# An antibody Fv against an ABM domain-containing protein

A loop glutamate stands out at this site, carrying a negative charge beside a run of phenylalanines and leucines. The target is an ABM domain-containing protein from Rhodobacterales. All structures and binding outcomes here are computed, not measured.

Target: MTEAVIIELQPLPGQYTRLAVLVKQMVEQVREYPGCLQADTLLAPDRNEIAIFQRWETAEAFSDYLIWRSKQEDFAQLHTLLAAEPGFKSFALGTGA

Starting Fv: VH: QVQLQESGPGLVKPSETLSLTCTVSGFFSFIYDRHWVRQAPGKGLEWLGVIDNDLDTDYNTPFTSRLTISVDTSKNQFSLKLSSVTAADTAVYYCARGFGPLAFHWGQGTLVTVSS VL: EIVLTQSPDFQSVTPKEKVTITCRASQSVGSLLHWYQQKPDQSPKLLIKHASILSSGIPSRFSGSGSGTDFTLTINSLEAEDAATYYCQQLYSYPFTFGQGTKLEIK

Structure prediction before any mutation:
Amino acid sequence: MTEAVIIELQPLPGQYTRLAVLVKQMVEQVREYPGCLQADTLLAPDRNEIAIFQRWETAEAFSDYLIWRSKQEDFAQLHTLLAAEPGFKSFALGTGA
Amino acid sequence: QVQLQESGPGLVKPSETLSLTCTVSGFFSFIYDRHWVRQAPGKGLEWLGVIDNDLDTDYNTPFTSRLTISVDTSKNQFSLKLSSVTAADTAVYYCARGFGPLAFHWGQGTLVTVSS
Amino acid sequence: EIVLTQSPDFQSVTPKEKVTITCRASQSVGSLLHWYQQKPDQSPKLLIKHASILSSGIPSRFSGSGSGTDFTLTINSLEAEDAATYYCQQLYSYPFTFGQGTKLEIK
């Protein structure tokens, strides 16, 4: 079953641009990961937020990606740039979407 | 938002094993760190240990021989076992979720009394 | 292990006064220090994250400052509901130690 995910990131003060660069790199990588159908960076500087929209062939593929992501060096960089833990929201795709 | 709830026996006999489970409501993933903290009556907060996003454990030095923290991969749960308990282990036990150096999300806490 | 020493251990204060609580780390923790408020029979409540960032929903009379080894929690114009025990915690390295606590009472 196809899964859509929104990942919400809150940067530390002064870290918006650095976080945006890191997220862009992560999004380029996730697009190559098995089972990823789509990944886009969403920018909201007015509310100090960066989000990632992703679509996956299955929830299992997304879960496998997160395990892989947590083991990469760039994942550790998130710890230095975020003010709060990432927010995750999962969705099923709507009919006819 | 995420909510954490401790569960387990409130009374444990000396020399037995204290066993607690933390149930996570909301998004659960191995990307988080899972901590246990306790507070003896009238005392301060004491960090016990963690099972991190790589499933590696790190225990506070006084507890290295008695403490086990684990994750149930089939459930939204992680657990604490503290063996060979004494009255000194009577405390409110908190589970917490972390993400590196970021502030914890805390559970509500559960009192465990070690008594005959 | 990084030891956090709070000062004072206890303070009895008059409402509307300014209160200053300090936390000294035995080695640098950068800005990776958080402040909590704890009332009897409650879990710790996050006040200040990363030394100086006010947590969501916390009154603006609370503020934090410092980096490295010396940190300060300030309560401007103390209110009766602020009677509680306050803890600092470092998240620089395991074990993630806490200060011993500062208890504030209202005169």

Numbering is sequential along each chain. Binder residues are marked VH or VL, and unmarked ones, like that glutamate, E85, are the target's. Each mutant is compared with the working design, the best so far.

## The CDR-H3 tip

Problem: VH F99 rests against F75, H79, E85 and P86. What does VH F99Y do?

Solution: Predicted affinity falls sharply, and no reliable binding pose emerges. The added hydroxyl may lack room or a hydrogen-bonding partner.

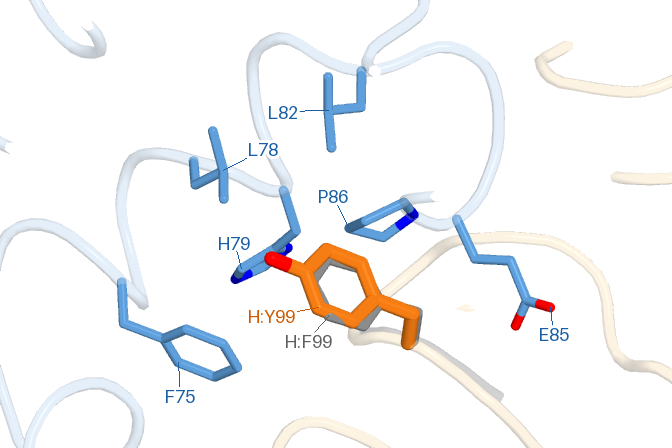
VH F99Y near F75, H79 and E85, with the old side chain gray, the new one orange and target residues blue. Only one of the repeated predictions is pictured each time, with dashes for its possible hydrogen bonds; the discussion ignores those that don't recur across predictions.

Problem: How does VH F99R fare, replacing the same ring with a positive charge near E85?

Solution: It is predicted to bind far more weakly and cannot be placed with confidence. Any attraction to E85 probably fails to repay burying a charge beside F75 and P86.

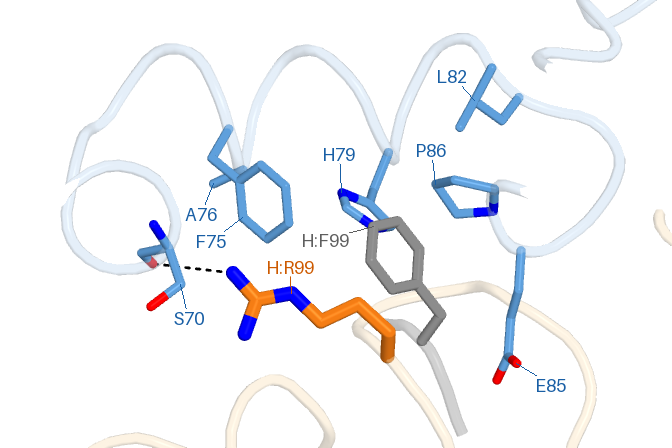
VH F99R beside F75, H79, E85 and P86.

## Across the VH loops

Problem: VH I31 touches L66, S70, F75 and F88, while VH H105 hydrogen-bonds to E85. What follows from VH I31D+H105R?

Solution: The mutant is far inferior by the score, with an uncertain pose. Aspartate likely suits those hydrophobic neighbours poorly, though either edit could be responsible.

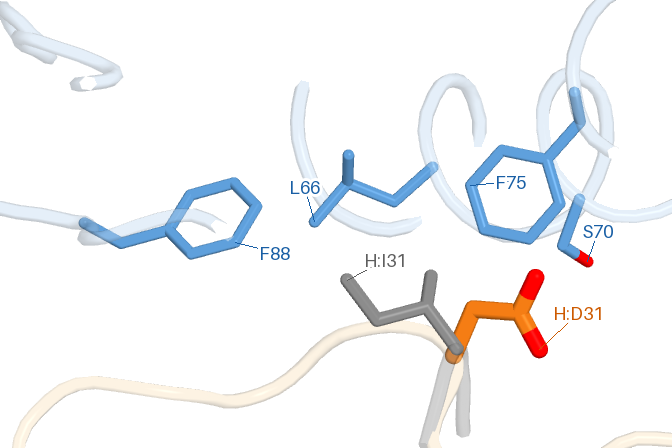
VH I31D, overlaid on the earlier pose, with L66, S70, F75 and F88.

Problem: VH N53 hydrogen-bonds to the S70 backbone, and VH L102 lies along L82, A83, A84 and E85. What about VH N53M+L102D?

Solution: Predicted affinity falls steeply, leaving no dependable pose. Methionine cannot keep that hydrogen bond, and aspartate may repel E85, but their effects cannot be separated.

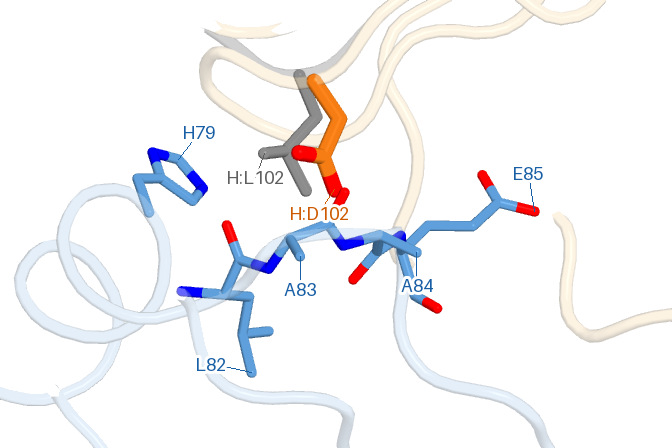
VH L102D, overlaid on the earlier pose, along L82 to E85.

Problem: What happens when VH N53Y alone replaces that partner of the S70 backbone?

Solution: The mutant is predicted to bind more tightly and becomes the working design. Tyrosine lies against S70 and F75, so broad ring contact seems worth more than the hydrogen bond.

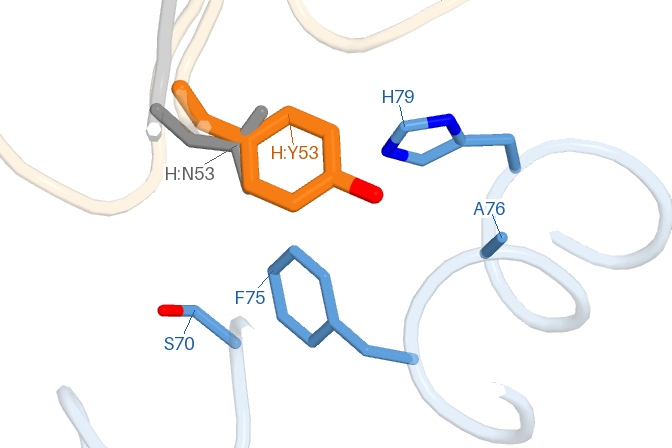
VH N53Y with S70, F75, A76 and H79.

## CDR-H1 and CDR-L2

Problem: VH F28 now covers F62, L66 and F88, the patch VH F27 occupies in the starting model. VL H50 touches L12. How does VH F28K + VL H50I fare?

Solution: It is predicted to bind much more weakly, and its placement is unclear. Lysine on a hydrophobic patch is a plausible cause, although the VL edit may contribute.

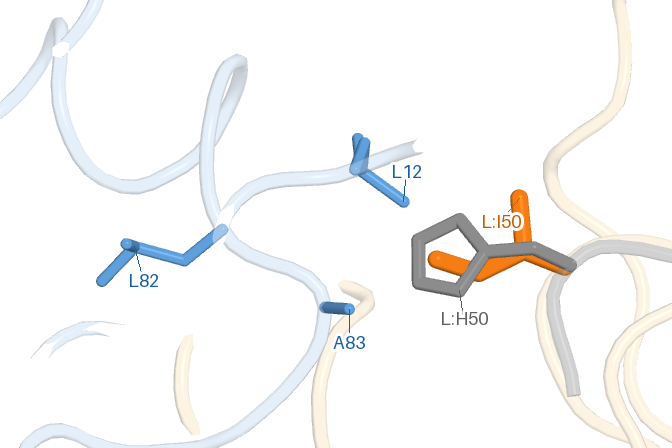
VL H50I, overlaid on the earlier pose, near L12, L82 and A83.

Problem: VH Y32 leans on E85. What does trimming it with VH Y32A do?

Solution: Predicted affinity falls a long way, and the pose becomes unreliable. The ring may shelter the salt bridge between E85 and VH R97, or support its own loop.

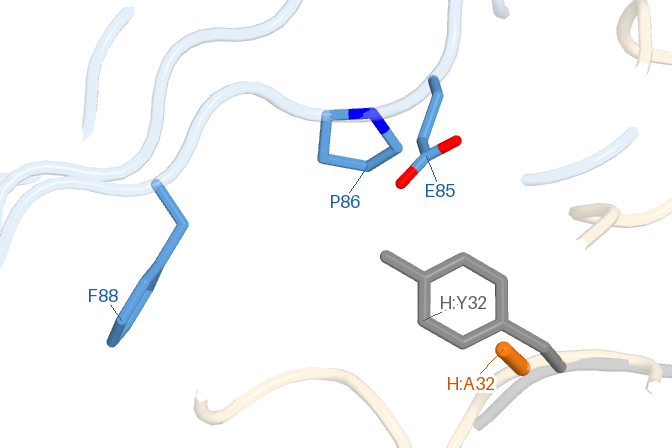
VH Y32A beside E85, P86 and F88.

Problem: How does VH F28M compare with the ring on F62, L66 and F88?

Solution: It is inferior by the score. Methionine keeps no consistent hold on the target, suggesting that a flexible chain settles here less readily than a flat ring.

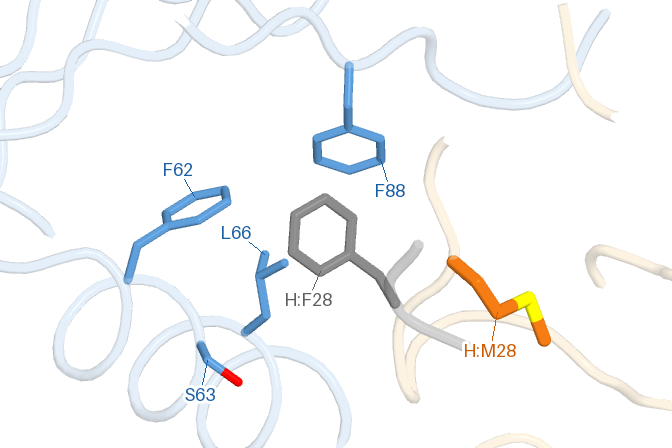
VH F28M with F62, S63, L66 and F88.

## The CDR-H3 base

Problem: VH G98 only grazes E85. What comes of VH G98H?

Solution: The mutant is predicted to bind far more weakly, with no trustworthy pose. A bulky side chain may distort the loop between VH R97 and VH F99.

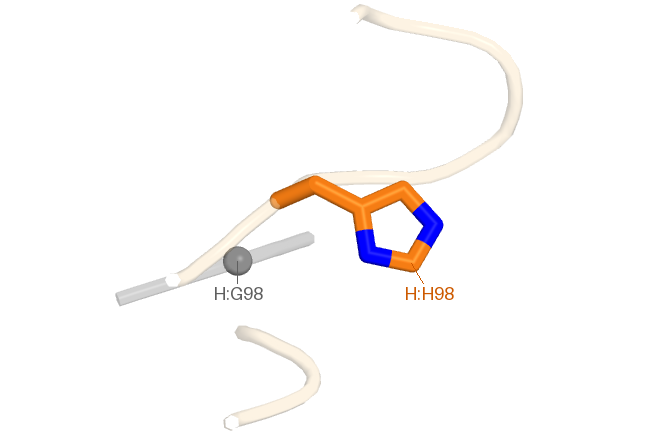
VH G98H, with no target residue close enough to draw.

## The helices and neighbouring strand

Problem: VH F28L offers F62, L66 and F88 a branched side chain in place of the ring. What is the result?

Solution: Predicted affinity falls. Leucine reaches the same residues but probably covers them less fully, and it cannot make aromatic interactions.

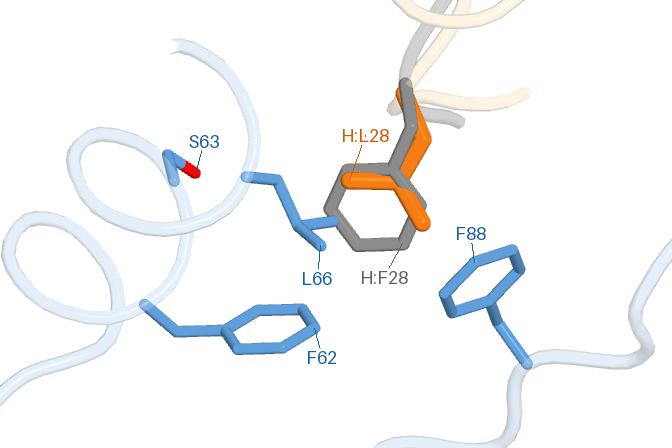
VH F28L facing F62, L66 and F88.

Problem: VH Y53 rests on S70 and F75. How does VH Y53D fare?

Solution: It is predicted to bind more weakly. Aspartate merely brushes S70, and VH L102 loses contact with A83. This supports the idea that covering F75 matters.

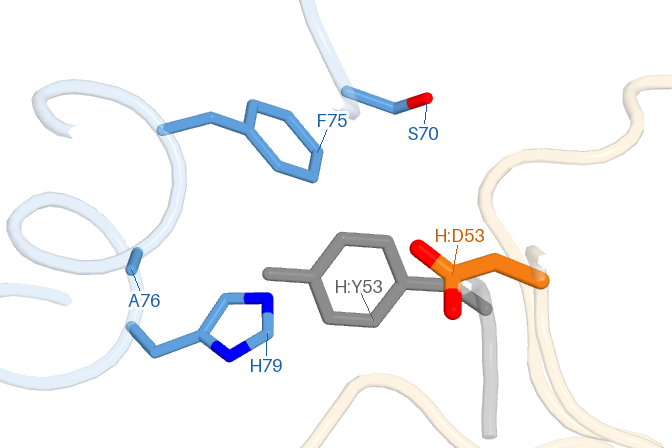
VH Y53D near S70, F75 and H79.

Problem: VH I31 currently contacts F75 and F88. What changes with VH I31L?

Solution: Predicted affinity is about the same, so isoleucine stays. Leucine meets both rings too, suggesting that hydrophobic bulk matters more than branching.

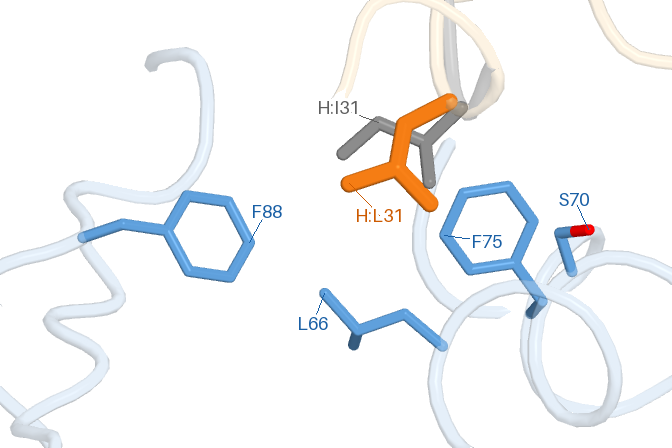
VH I31L among L66, S70, F75 and F88.

Problem: What does VH F28Y do, adding a hydroxyl to the ring on F62, L66 and F88?

Solution: Predicted affinity rises, and the edit joins the working design. Tyrosine keeps those contacts and hydrogen-bonds to S90, a polar partner at the patch's edge that may explain the gain.

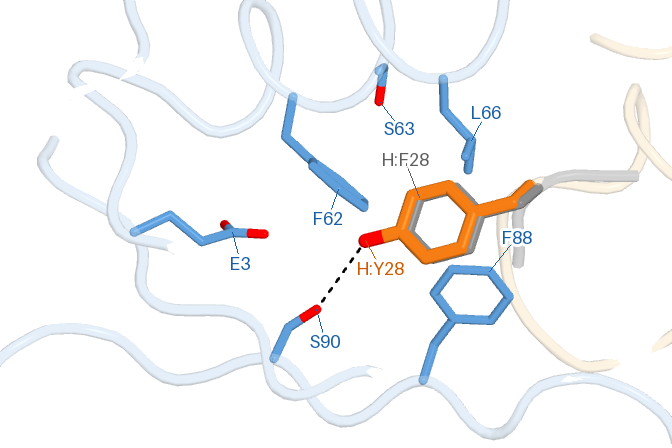
VH F28Y with F62, L66, F88 and S90.

## The interface rim

Problem: VH S29 has no lasting contact with the target. What is the effect of VH S29F?

Solution: The mutant is roughly level by the score and is not kept. Phenylalanine finds no stable partner either, perhaps because it points away, and VH I31 loses a contact with L66.

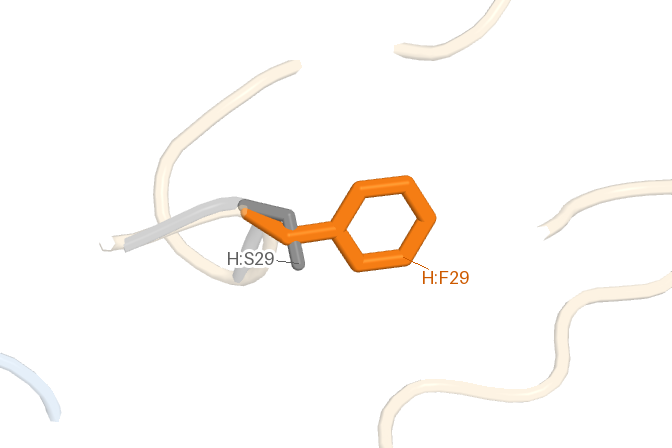
VH S29F, with no target residue within drawing range.

Problem: VH D54 forms a salt bridge with K71, while VH A103 makes no consistent target contact. How does VH D54H+A103G compare?

Solution: It is superior by the score, and both edits carry forward. Histidine gives up the salt bridge and just skims S70, while glycine gains no contact. The contacts do not explain the result, and neither edit can be credited alone.

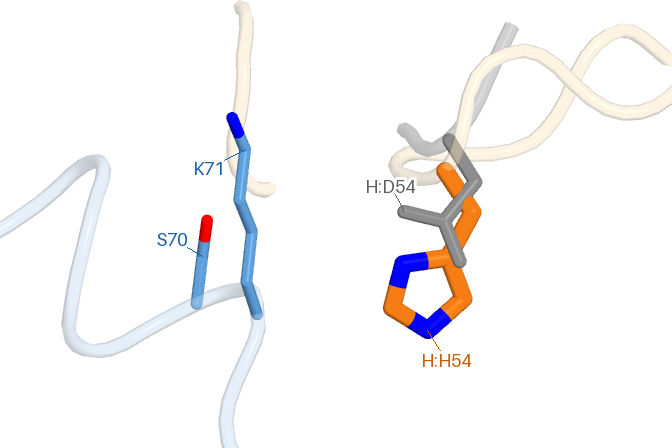
VH D54H beside S70 and K71.

## CDR-H3 and the E85 loop

Problem: VH F99 now nestles among F75, L78, H79, E85 and P86. What does VH F99Q do?

Solution: Predicted affinity falls sharply, and the pose is unresolved. Like tyrosine and arginine, glutamine brings polar atoms into a pocket that appears to prefer a wholly nonpolar side chain.

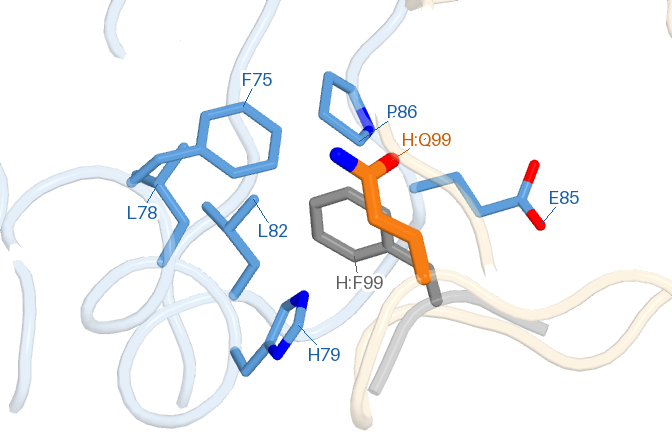
VH F99Q, overlaid on the earlier pose, with F75, L78, H79 and P86.

Problem: VH G98 still lies at the very edge of E85. What about VH G98S?

Solution: The mutant is predicted to bind more tightly and becomes the working design. Serine itself hardly meets E85. Elsewhere, VH F99 gains contact with L82, while VH L102 loses E85 and VL I53 loses P13. A small side chain may adjust the loop where histidine would crowd it.

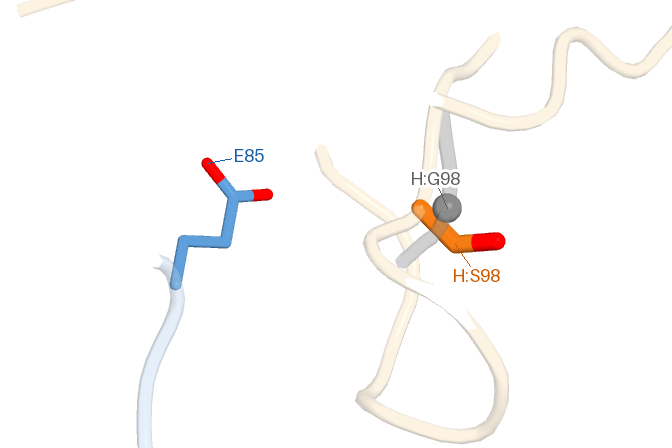
VH G98S next to E85.

## The whole interface

The best design overall carries VH F28Y+N53Y+D54H+G98S+A103G and is predicted to bind far more tightly than the start.

Final Fv: VH: QVQLQESGPGLVKPSETLSLTCTVSGFYSFIYDRHWVRQAPGKGLEWLGVIDYHLDTDYNTPFTSRLTISVDTSKNQFSLKLSSVTAADTAVYYCARSFGPLGFHWGQGTLVTVSS VL: EIVLTQSPDFQSVTPKEKVTITCRASQSVGSLLHWYQQKPDQSPKLLIKHASILSSGIPSRFSGSGSGTDFTLTINSLEAEDAATYYCQQLYSYPFTFGQGTKLEIK

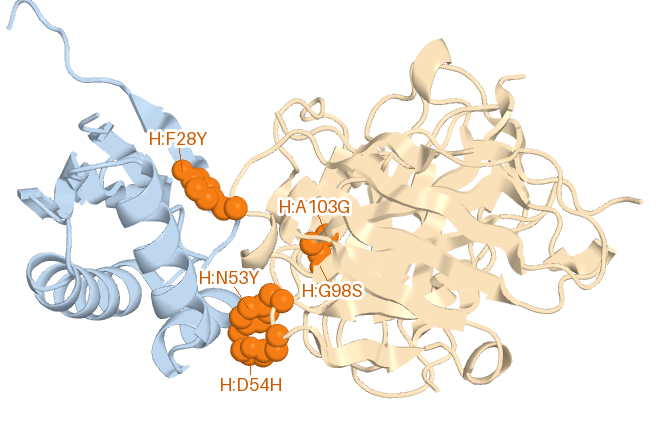
The final complex, with the target pale blue, the binder pale orange and side chains that differ from the start as orange spheres.

The predictions favor phenylalanine at VH 99, seated among F75, L78, H79, L82 and P86. They also favor tyrosine at VH 53, over S70, F75 and H79, and at VH 28, over F62, L66 and F88, although the hydrogen bond to S90 is absent from the final model. Isoleucine or leucine suits VH 31, and VH 98 does best with a small residue, serine ahead of glycine.

Around E85, the favored design keeps the VH Y32 ring and the VH R97 salt bridge, with VH L102 along the adjoining loop and VL K49 hydrogen-bonded to the A83 backbone. Of these, only VH Y32 is tested on its own.

The predictions disfavor polar or charged groups at VH 99, bulk at VH 98, and removing the rings at VH 28, VH 32 or VH 53. Charges at VH 28, VH 31 and VH 102 also look unfavorable, though that evidence comes only from paired edits.